Mutating a nanobody against a bacterial YcfA family protein

The starting design is a 125-residue nanobody that meets its target, a bacterial YcfA family protein, mainly through the CDR2 and CDR3 loops. All structures and binding outcomes here are computed, and none has been measured.

Target sequence: MPRRKDDIEQGLRRKGFKQREGDHHYFIYWNLNGEKTAVFTKTSHTPKMRDIPDNLLGLMARQCRLNKADFLNLVDCPLSREEFERRLAQT

Starting nanobody: QVQLQESGGGLVQPGGSLRLSCAASGLTISTYVMGWFRQAPGKEREFVAMIGPDAGGTDYADSVKGRFTISRDNGKNTVYLQMDSLKPEDTAVYYCAATRRIFGGVYGLRSYGSWGQGTQVTVSS

Structure prediction before any mutation:
């Protein structure tokens, strides 16, 4: 199911991702120690794309080392930053 | 048993190019964050470039962005740093580093547990 790009981006920012501009909107995860990590994902610059299609949500999830359900839980709030980092430490 | 061996350093004129190689043994580079760092005389070791594991992306220090390219050849278990448009300020010993800690601070030194011995790059007329 597609999701609104703005909602996904806001969720990422809420969960410790900082936005950086390039050929895409890049979201780089900064861990709970305030350190910039190797975990990042991106969204399109294209203003016409208001929704992120399901296949791209899957790609974003893999870039964050999550399955899609856990990625959506991260951006939709139920999965905390602490739990996200715990799962990253186990991989 | 982990070993990282850099090669490809040398003397080059400003505007020139070099390709550094980092051959790894005792680890499989595709599962690691691989990084390049450099240390100029009298300065602290600083981040240059990193490449994440699997389909992970790349990132660069602002001072080299657009000029340097990190890549990997998983079949040769080797990471490369292509350095173009070299400047005298790029003169340094270049170090390859590896970590599995993708969620640690990979832009600073402390997350990297494996290091090469370095290769000298000198950019001078």
């Amino acid at each position: 199911m597609p999701r609104r790009k703005d909602d996904i981006e806001q969720g990422l920012r809420r969960k410790g991702f900082k936005q950086r501009e390039g050929d895409h909107h890049y979201f780089i995860y900064w861990n709970l120690n305030g350190e910039k990590t190797a975990v990042f994902t991106k969204t399109s610059h294209t203003p016409k794309m208001r929704d992120i299609p399901d296949n791209l949500l899957g790609l974003m999830a893999r870039q964050c080392r999550l399955n899609k359900a856990d990625f959506l839980n991260l951006v939709d709030c139920p999965l905390s930053r602490e739990e996200f980092e715990r799962r990253l430490a186990q991989t | 048993q982990v070993q990282l061996q850099e090669s490809g350093g040398g003397l080059v004129q400003p505007g020139g190019s070099l390709r550094l190689s980092c051959a790894a043994s005792g680890l499989t580079i595709s599962t690691y964050v691989m990084g390049w760092f450099r240390q100029a005389p009298g300065k602290e070791r600083e981040f240059v470039a990193m490449i994440g594991p699997d389909a992970g992306g790349t990132d660069y220090a602002d001072s080299v962005k657009g000029r340097f390219t990190i890549s990997r050849d998983n079949g040769k278990n080797t990471v490369y740093l292509q350095m173009d448009s070299l400047k005298p300020e790029d003169t340094a010993v270049y170090y390859c580093a590896a970590t599995r800690r993708i969620f640690g601070g990979v832009y600073g030194l402390r997350s990297y547990g494996s290091w090469g011995q370095g290769t000298q790059v000198t950019v001078s007329s």

Numbering runs sequentially along each chain, not by an antibody scheme. In CDR3, the binder's I102 and V106 form backbone-to-backbone hydrogen bonds with target A38 and K36, respectively. Binder F103 reaches the target helix bearing L88 and A89, and binder Y107 lies against target K36. In CDR2, D54 forms a salt bridge with target R65, and D59 with target R20 and K36. Binder V33 and M50 rest on target A38.

Each mutant is built on and compared with the baseline, the best design up to that point, beginning with this one.

F to P at position 103 in the binder is expected to lower affinity for the target sharply. F103 rests on target L88 and A89 and hydrogen bonds through its backbone to target N31. The mutant cannot be placed reliably on the target, so its contacts are unknown. Proline restricts the backbone and lacks an amide hydrogen, either of which could upset this part of CDR3. F103 stays.

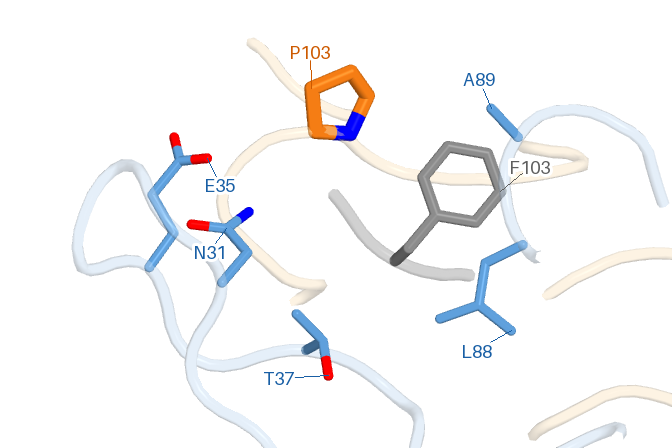
F to P at position 103, laid onto the earlier pose near target N31, L88 and A89, with the old side chain gray, the new one orange and target residues blue. In every panel, a dashed line is a polar contact in that particular model; the discussion ignores those that don't recur across predictions.

If we introduce F to E at position 103, the prediction is tighter binding. Glutamate keeps the bond to target N31 and the contacts with L88 and A89, and adds target E85, while binder I102 now reaches L88 too. No salt bridge appears, so a slimmer, more flexible side chain may simply fit this helix better than a ring. This mutant becomes the baseline.

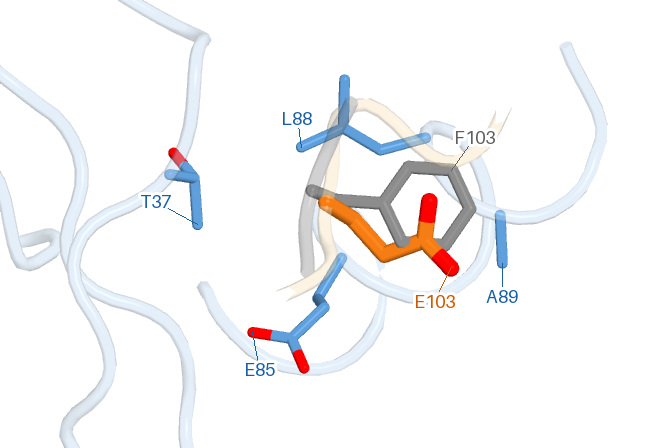
F to E at position 103, with target T37, E85, L88 and A89.

For the mutant with P to R at position 53 and G to I at position 56, predicted binding deteriorates. Both lie in CDR2. I56 finds target F40, where glycine made no lasting contact, but R53 puts a positive charge close to target R65, which proline only grazed. Repulsion is a plausible cause, though the two effects cannot be separated. Neither mutation is kept.

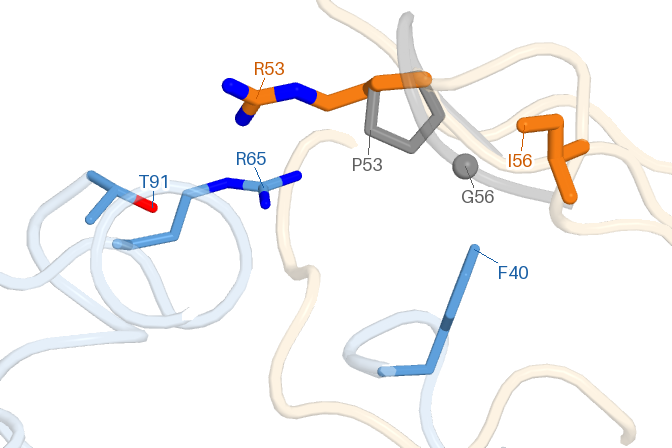
P to R at position 53 and G to I at position 56, with the old binder laid onto the new pose near target F40, R65 and T91.

With G to L at position 57 and E to L at position 103, modelled binding appears essentially unaffected. L57 reaches target I28 and F40, where glycine only brushed F40. L103 keeps the bond to target N31 and contacts Y29, V39, E85 and L88, but leaves A89. Meanwhile binder M50 loses target A38, and I102 loses L88. Gains and losses may cancel, and the baseline stands.

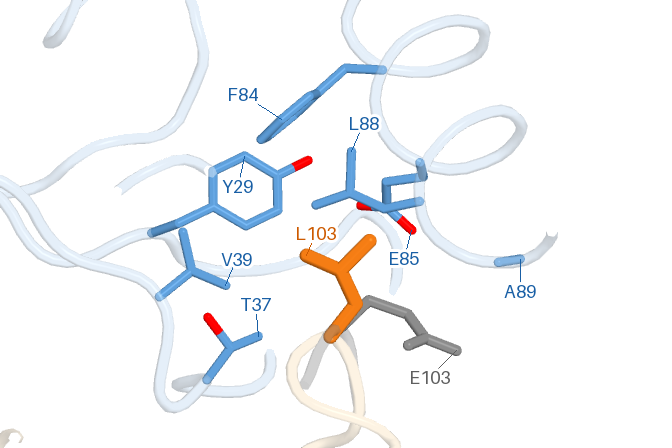
E to L at position 103, with target Y29, V39, E85 and L88 among the residues drawn.

Versus the baseline, the mutant with D to E at position 59 and G to S at position 105 is predicted to bind worse. E59 preserves the salt bridges to target R20 and K36. S105 settles against target E35, which glycine scarcely reached, and binder Y107 gains a hydrogen bond to K36, but I102 loses its backbone bond to A38. The longer acid or the loss of a flexible CDR3 glycine could be responsible. Both are dropped.

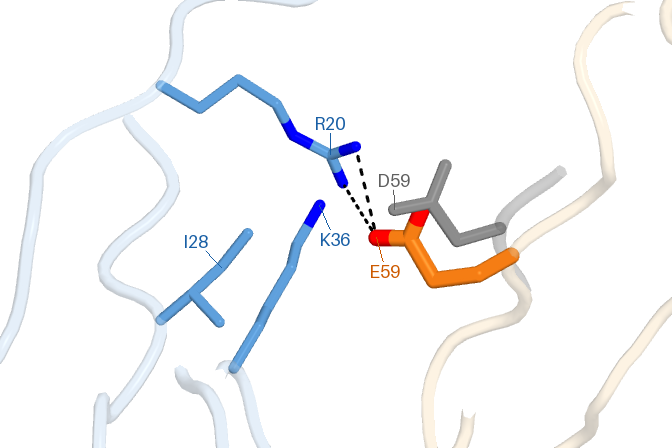
D to E at position 59, with target R20, I28 and K36.

G to F at position 57 in the binder is expected to raise affinity. Where glycine offered almost nothing, the ring lies against target I28, K36, A38 and F40. These strand and loop residues present a largely nonpolar patch, including the hydrocarbon stem of the lysine, and covering it probably explains the gain. F57 joins E103 in the baseline.

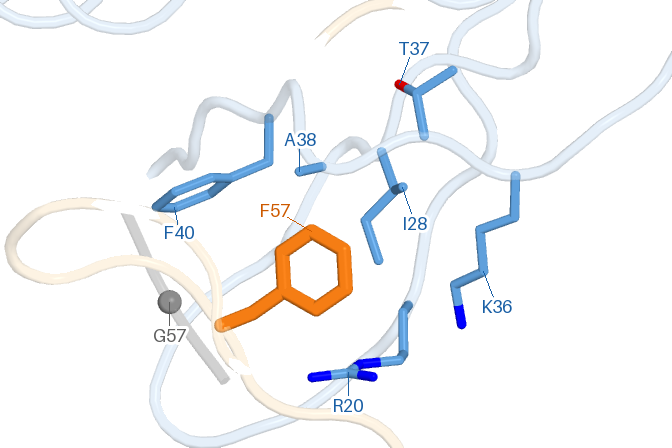
G to F at position 57, with target I28, K36, A38 and F40.

If we introduce F to G at position 57 and Y to F at position 107, the model gives looser binding. F107 still leans on target K36 as tyrosine did, and binder D59 regains a salt bridge to R20, but G57 leaves the nonpolar patch uncovered. Since adding that ring helped on its own, removing it is the likelier cause. The baseline keeps F57 and Y107.

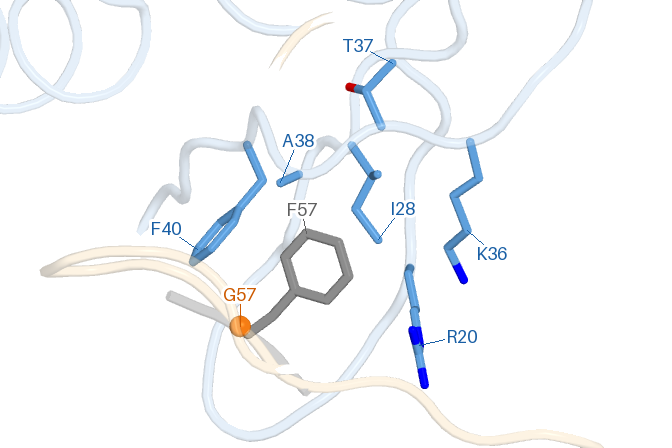
F to G at position 57, with target I28, K36, A38 and F40.

For V to I at position 33, predicted binding persists about unchanged. This CDR1 residue touches target A38 either way, so the extra carbon finds no new partner. Binder D54 gains contact with target F40 and a salt bridge to R65, while I102 loses its backbone bond to A38. V33 is retained.

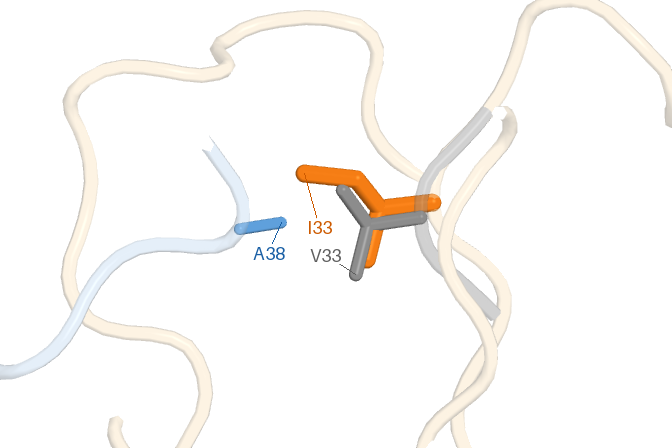
V to I at position 33, beside target A38.

In the presence of E to M at position 103, computed binding appears much the same. Methionine keeps the backbone bond to target N31 and the contacts with E85 and L88, trading A89 for Y29, V39 and F84. The glutamate's charge therefore seems dispensable, yet wider nonpolar contact brings no clear reward. E103 remains.

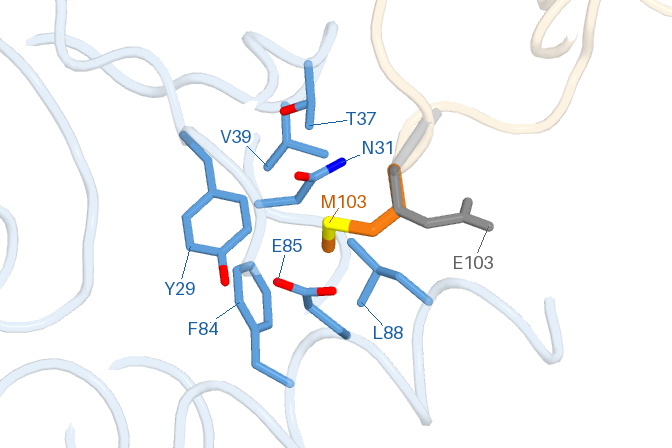
E to M at position 103, with target Y29, N31, V39, F84, E85 and L88.

Versus the baseline, T to S at position 58 is predicted to bind about equally well. The backbone of T58, in CDR2, hydrogen bonds to target R20, whereas S58 only skims that arginine. The bond seems to contribute little, and the mutation is not adopted.

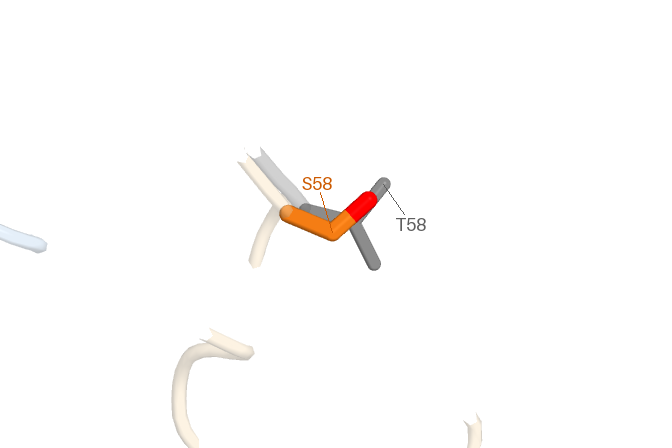
T to S at position 58, with no target residue close enough to draw.

G to M at position 104 in the binder is expected to raise affinity. Glycine sits at the fringe of target N31, K36, T37 and A38, methionine only grazes N31, K36 and T37, and binder I102 loses its backbone bond to A38. The contacts do not explain the gain, though replacing glycine might steady CDR3. M104 enters the baseline.

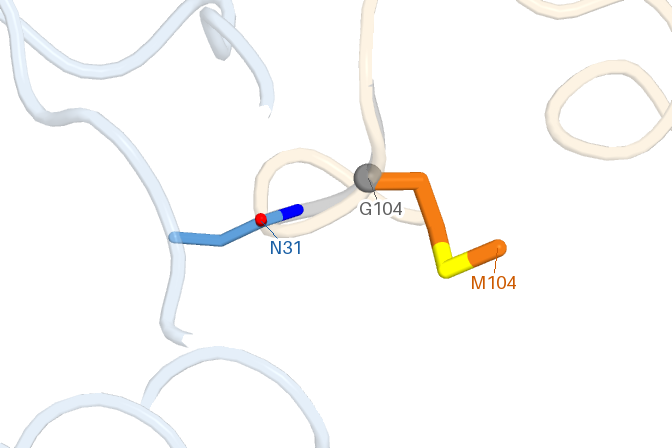
G to M at position 104, near target N31.

If we introduce Y to M at position 107, we see steady binding in the model. Methionine gives up the tyrosine's contact with target K36 and finds no lasting replacement, while binder M50 returns to target A38. The ring appears not to be essential, but with nothing gained, Y107 stays.

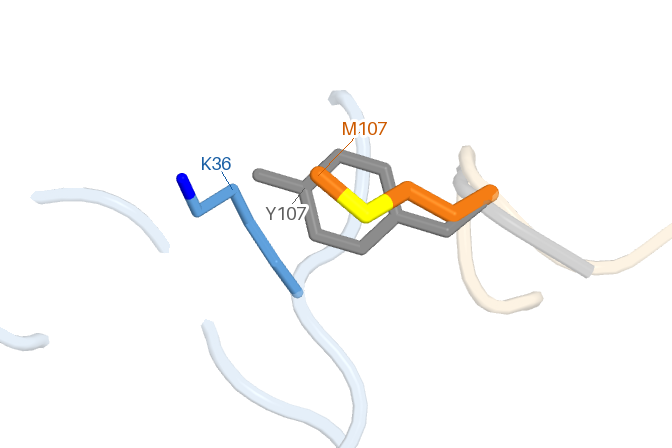
Y to M at position 107, near target K36.

For I to H at position 102, predicted binding deteriorates. Isoleucine fits against target V39 and R65. Histidine stays on R65 and adds a hydrogen bond to it, but loses V39. A polar bond apparently cannot make up for the lost nonpolar fit, so I102 is kept.

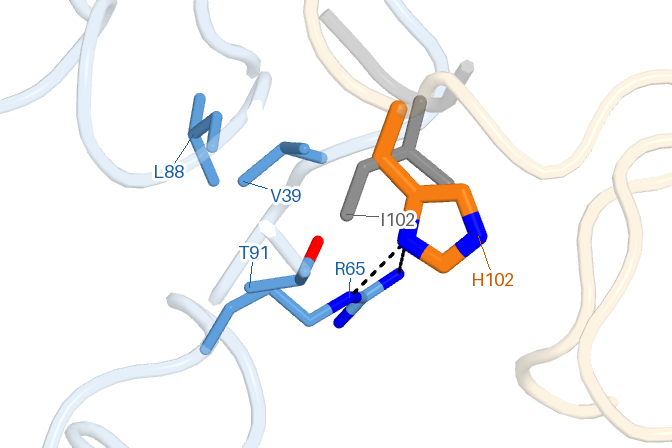
I to H at position 102, with target V39, R65, L88 and T91.

With D to Q at position 59, modelled binding appears unaffected overall. The salt bridge to target K36 gives way to a hydrogen bond and close contact with the same lysine. Elsewhere, binder D54 gains target F40 and V33 loses A38. A neutral polar partner seems enough for K36, and the baseline keeps D59.

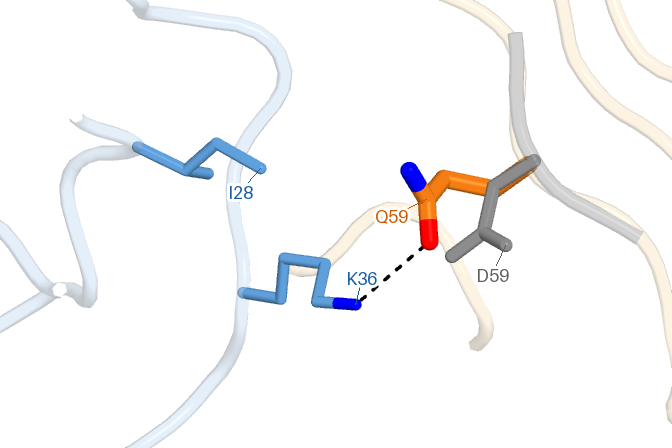
D to Q at position 59, with target I28 and K36.

Versus the baseline, the mutant with G to H at position 52 and Y to K at position 107 is predicted to bind worse. Glycine hardly reached target A38, whereas H52 hydrogen bonds to its backbone and presses against A38 and F40. Binder I102 regains its bond to A38 and rests against it, while V33 loses it. K107 abandons the tyrosine's contact with target K36. Crowding near A38 or repulsion between the lysines could outweigh the new contacts, and neither mutation is carried forward.

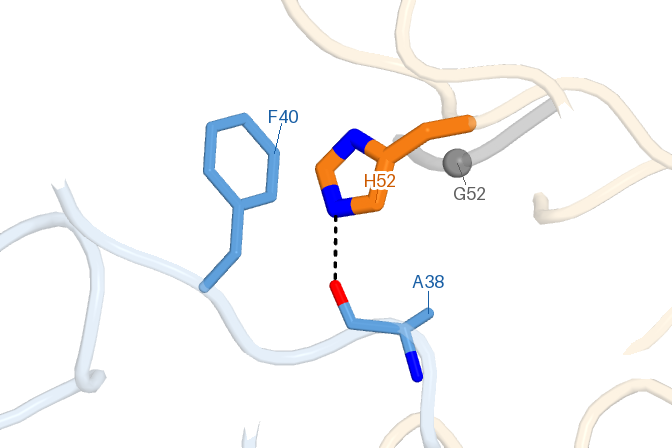
G to H at position 52, with target A38 and F40.

Together, A to D at position 55 and G to N at position 108 are expected to raise affinity. D55, like alanine, only brushes target F40. N108 gives CDR3 a hydrogen bond to target E35 where glycine had no stable partner, and binder I102 recovers its backbone bond to A38. An amide suits a carboxylate, but neither mutation is tested alone, so the credit belongs to the pair. Both join the baseline.

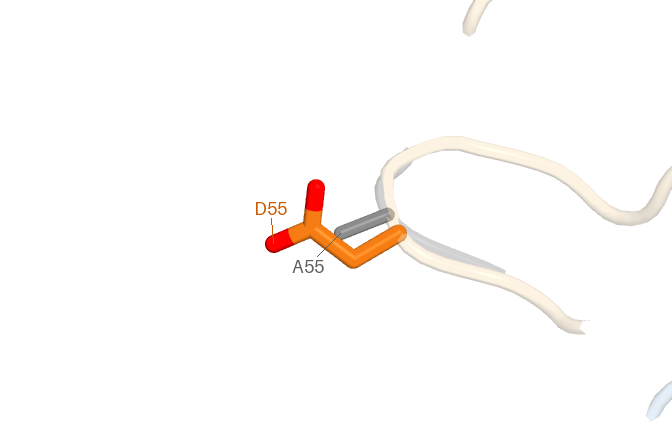
A to D at position 55, with no target residue close enough to draw.

If we introduce T to D at position 58, the prediction is steady binding. The hydrogen bond to target R20 survives, as it comes from the backbone, and the new acid forms no salt bridge. Side chain identity seems to matter little here, and T58 stays.

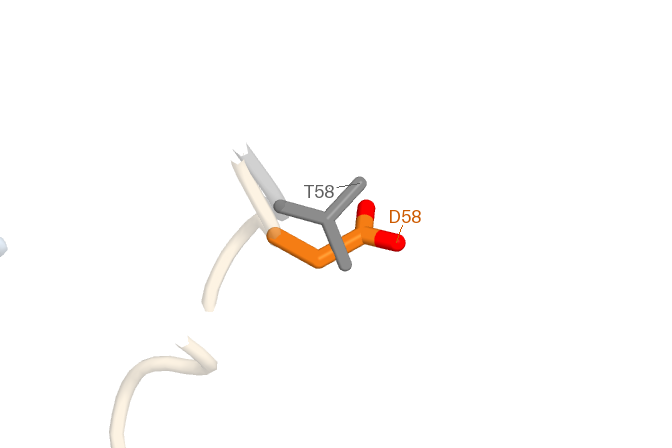
T to D at position 58, with no target residue close enough to draw.

For I to V at position 102, predicted binding holds about level. Valine keeps the backbone bond to target A38 and the contacts with V39 and R65. Unlike histidine, it preserves the branched, nonpolar character that this spot seems to prefer. I102 is retained.

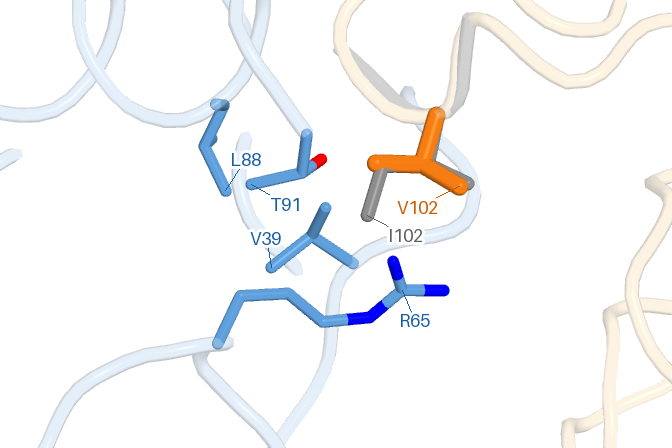
I to V at position 102, with target V39, R65, L88 and T91.

In the presence of R to K at position 101, computed binding appears largely unaffected. Arginine only skims target A89, and lysine makes no lasting contact. Binder I102 again loses its backbone bond to A38, a bond that comes and goes without tracking the outcomes. R101 remains.

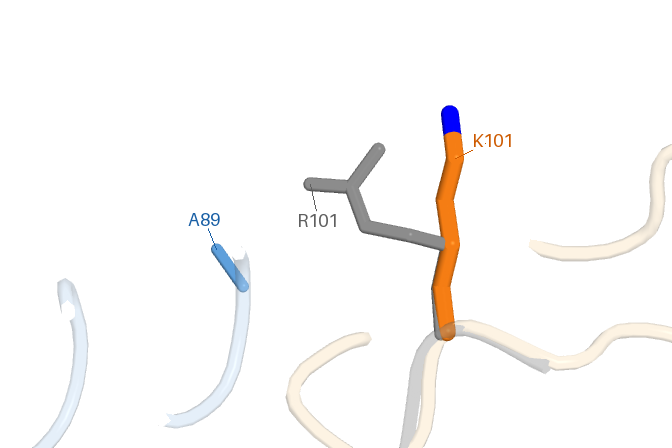
R to K at position 101, near target A89.

The best design overall carries D55, F57, E103, M104 and N108. It is predicted to bind far better than the starting nanobody, with a confidently modelled interface.

Final nanobody: QVQLQESGGGLVQPGGSLRLSCAASGLTISTYVMGWFRQAPGKEREFVAMIGPDDGFTDYADSVKGRFTISRDNGKNTVYLQMDSLKPEDTAVYYCAATRRIEMGVYNLRSYGSWGQGTQVTVSS

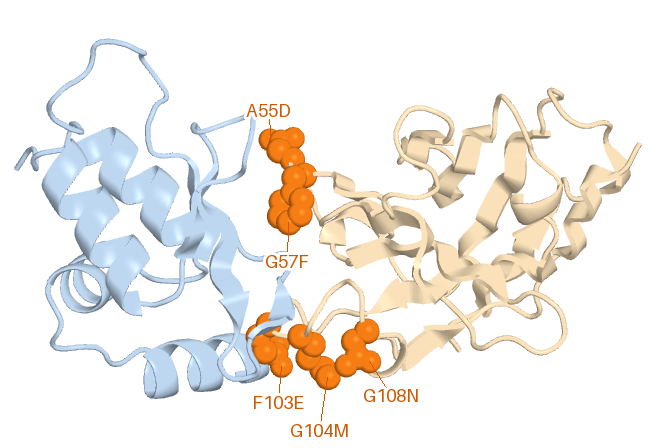
The final complex, with the target pale blue, the binder pale orange and the side chains that differ from the start as orange spheres.

The predictions favor a binder that covers the target's nonpolar patch with an aromatic ring at position 57, which in the final design touches target R20, Y26, I28, K36, A38 and F40. They favor a branched nonpolar residue, I or V, at position 102 against target V39 and R65, and a flexible side chain, E or M, at position 103 against the helix at E85 and L88. Backbone hydrogen bonds from binder positions 103 and 106 to target N31 and K36 accompany this packing.

Around that core, the predictions favor a polar partner for target K36 at position 59, either D or Q. They also favor M104, for reasons the contacts leave open, and D55 together with N108, which bonds to target E35. Positions 33, 58, 101 and 107 tolerate the single mutations tried.

The choices to avoid are proline at 103, histidine at 102 and a bare glycine at 57. Positive charges near target R65 or K36 are also suspect, although that evidence comes only from double mutants. Extra contacts alone do not reliably improve predicted binding to this target.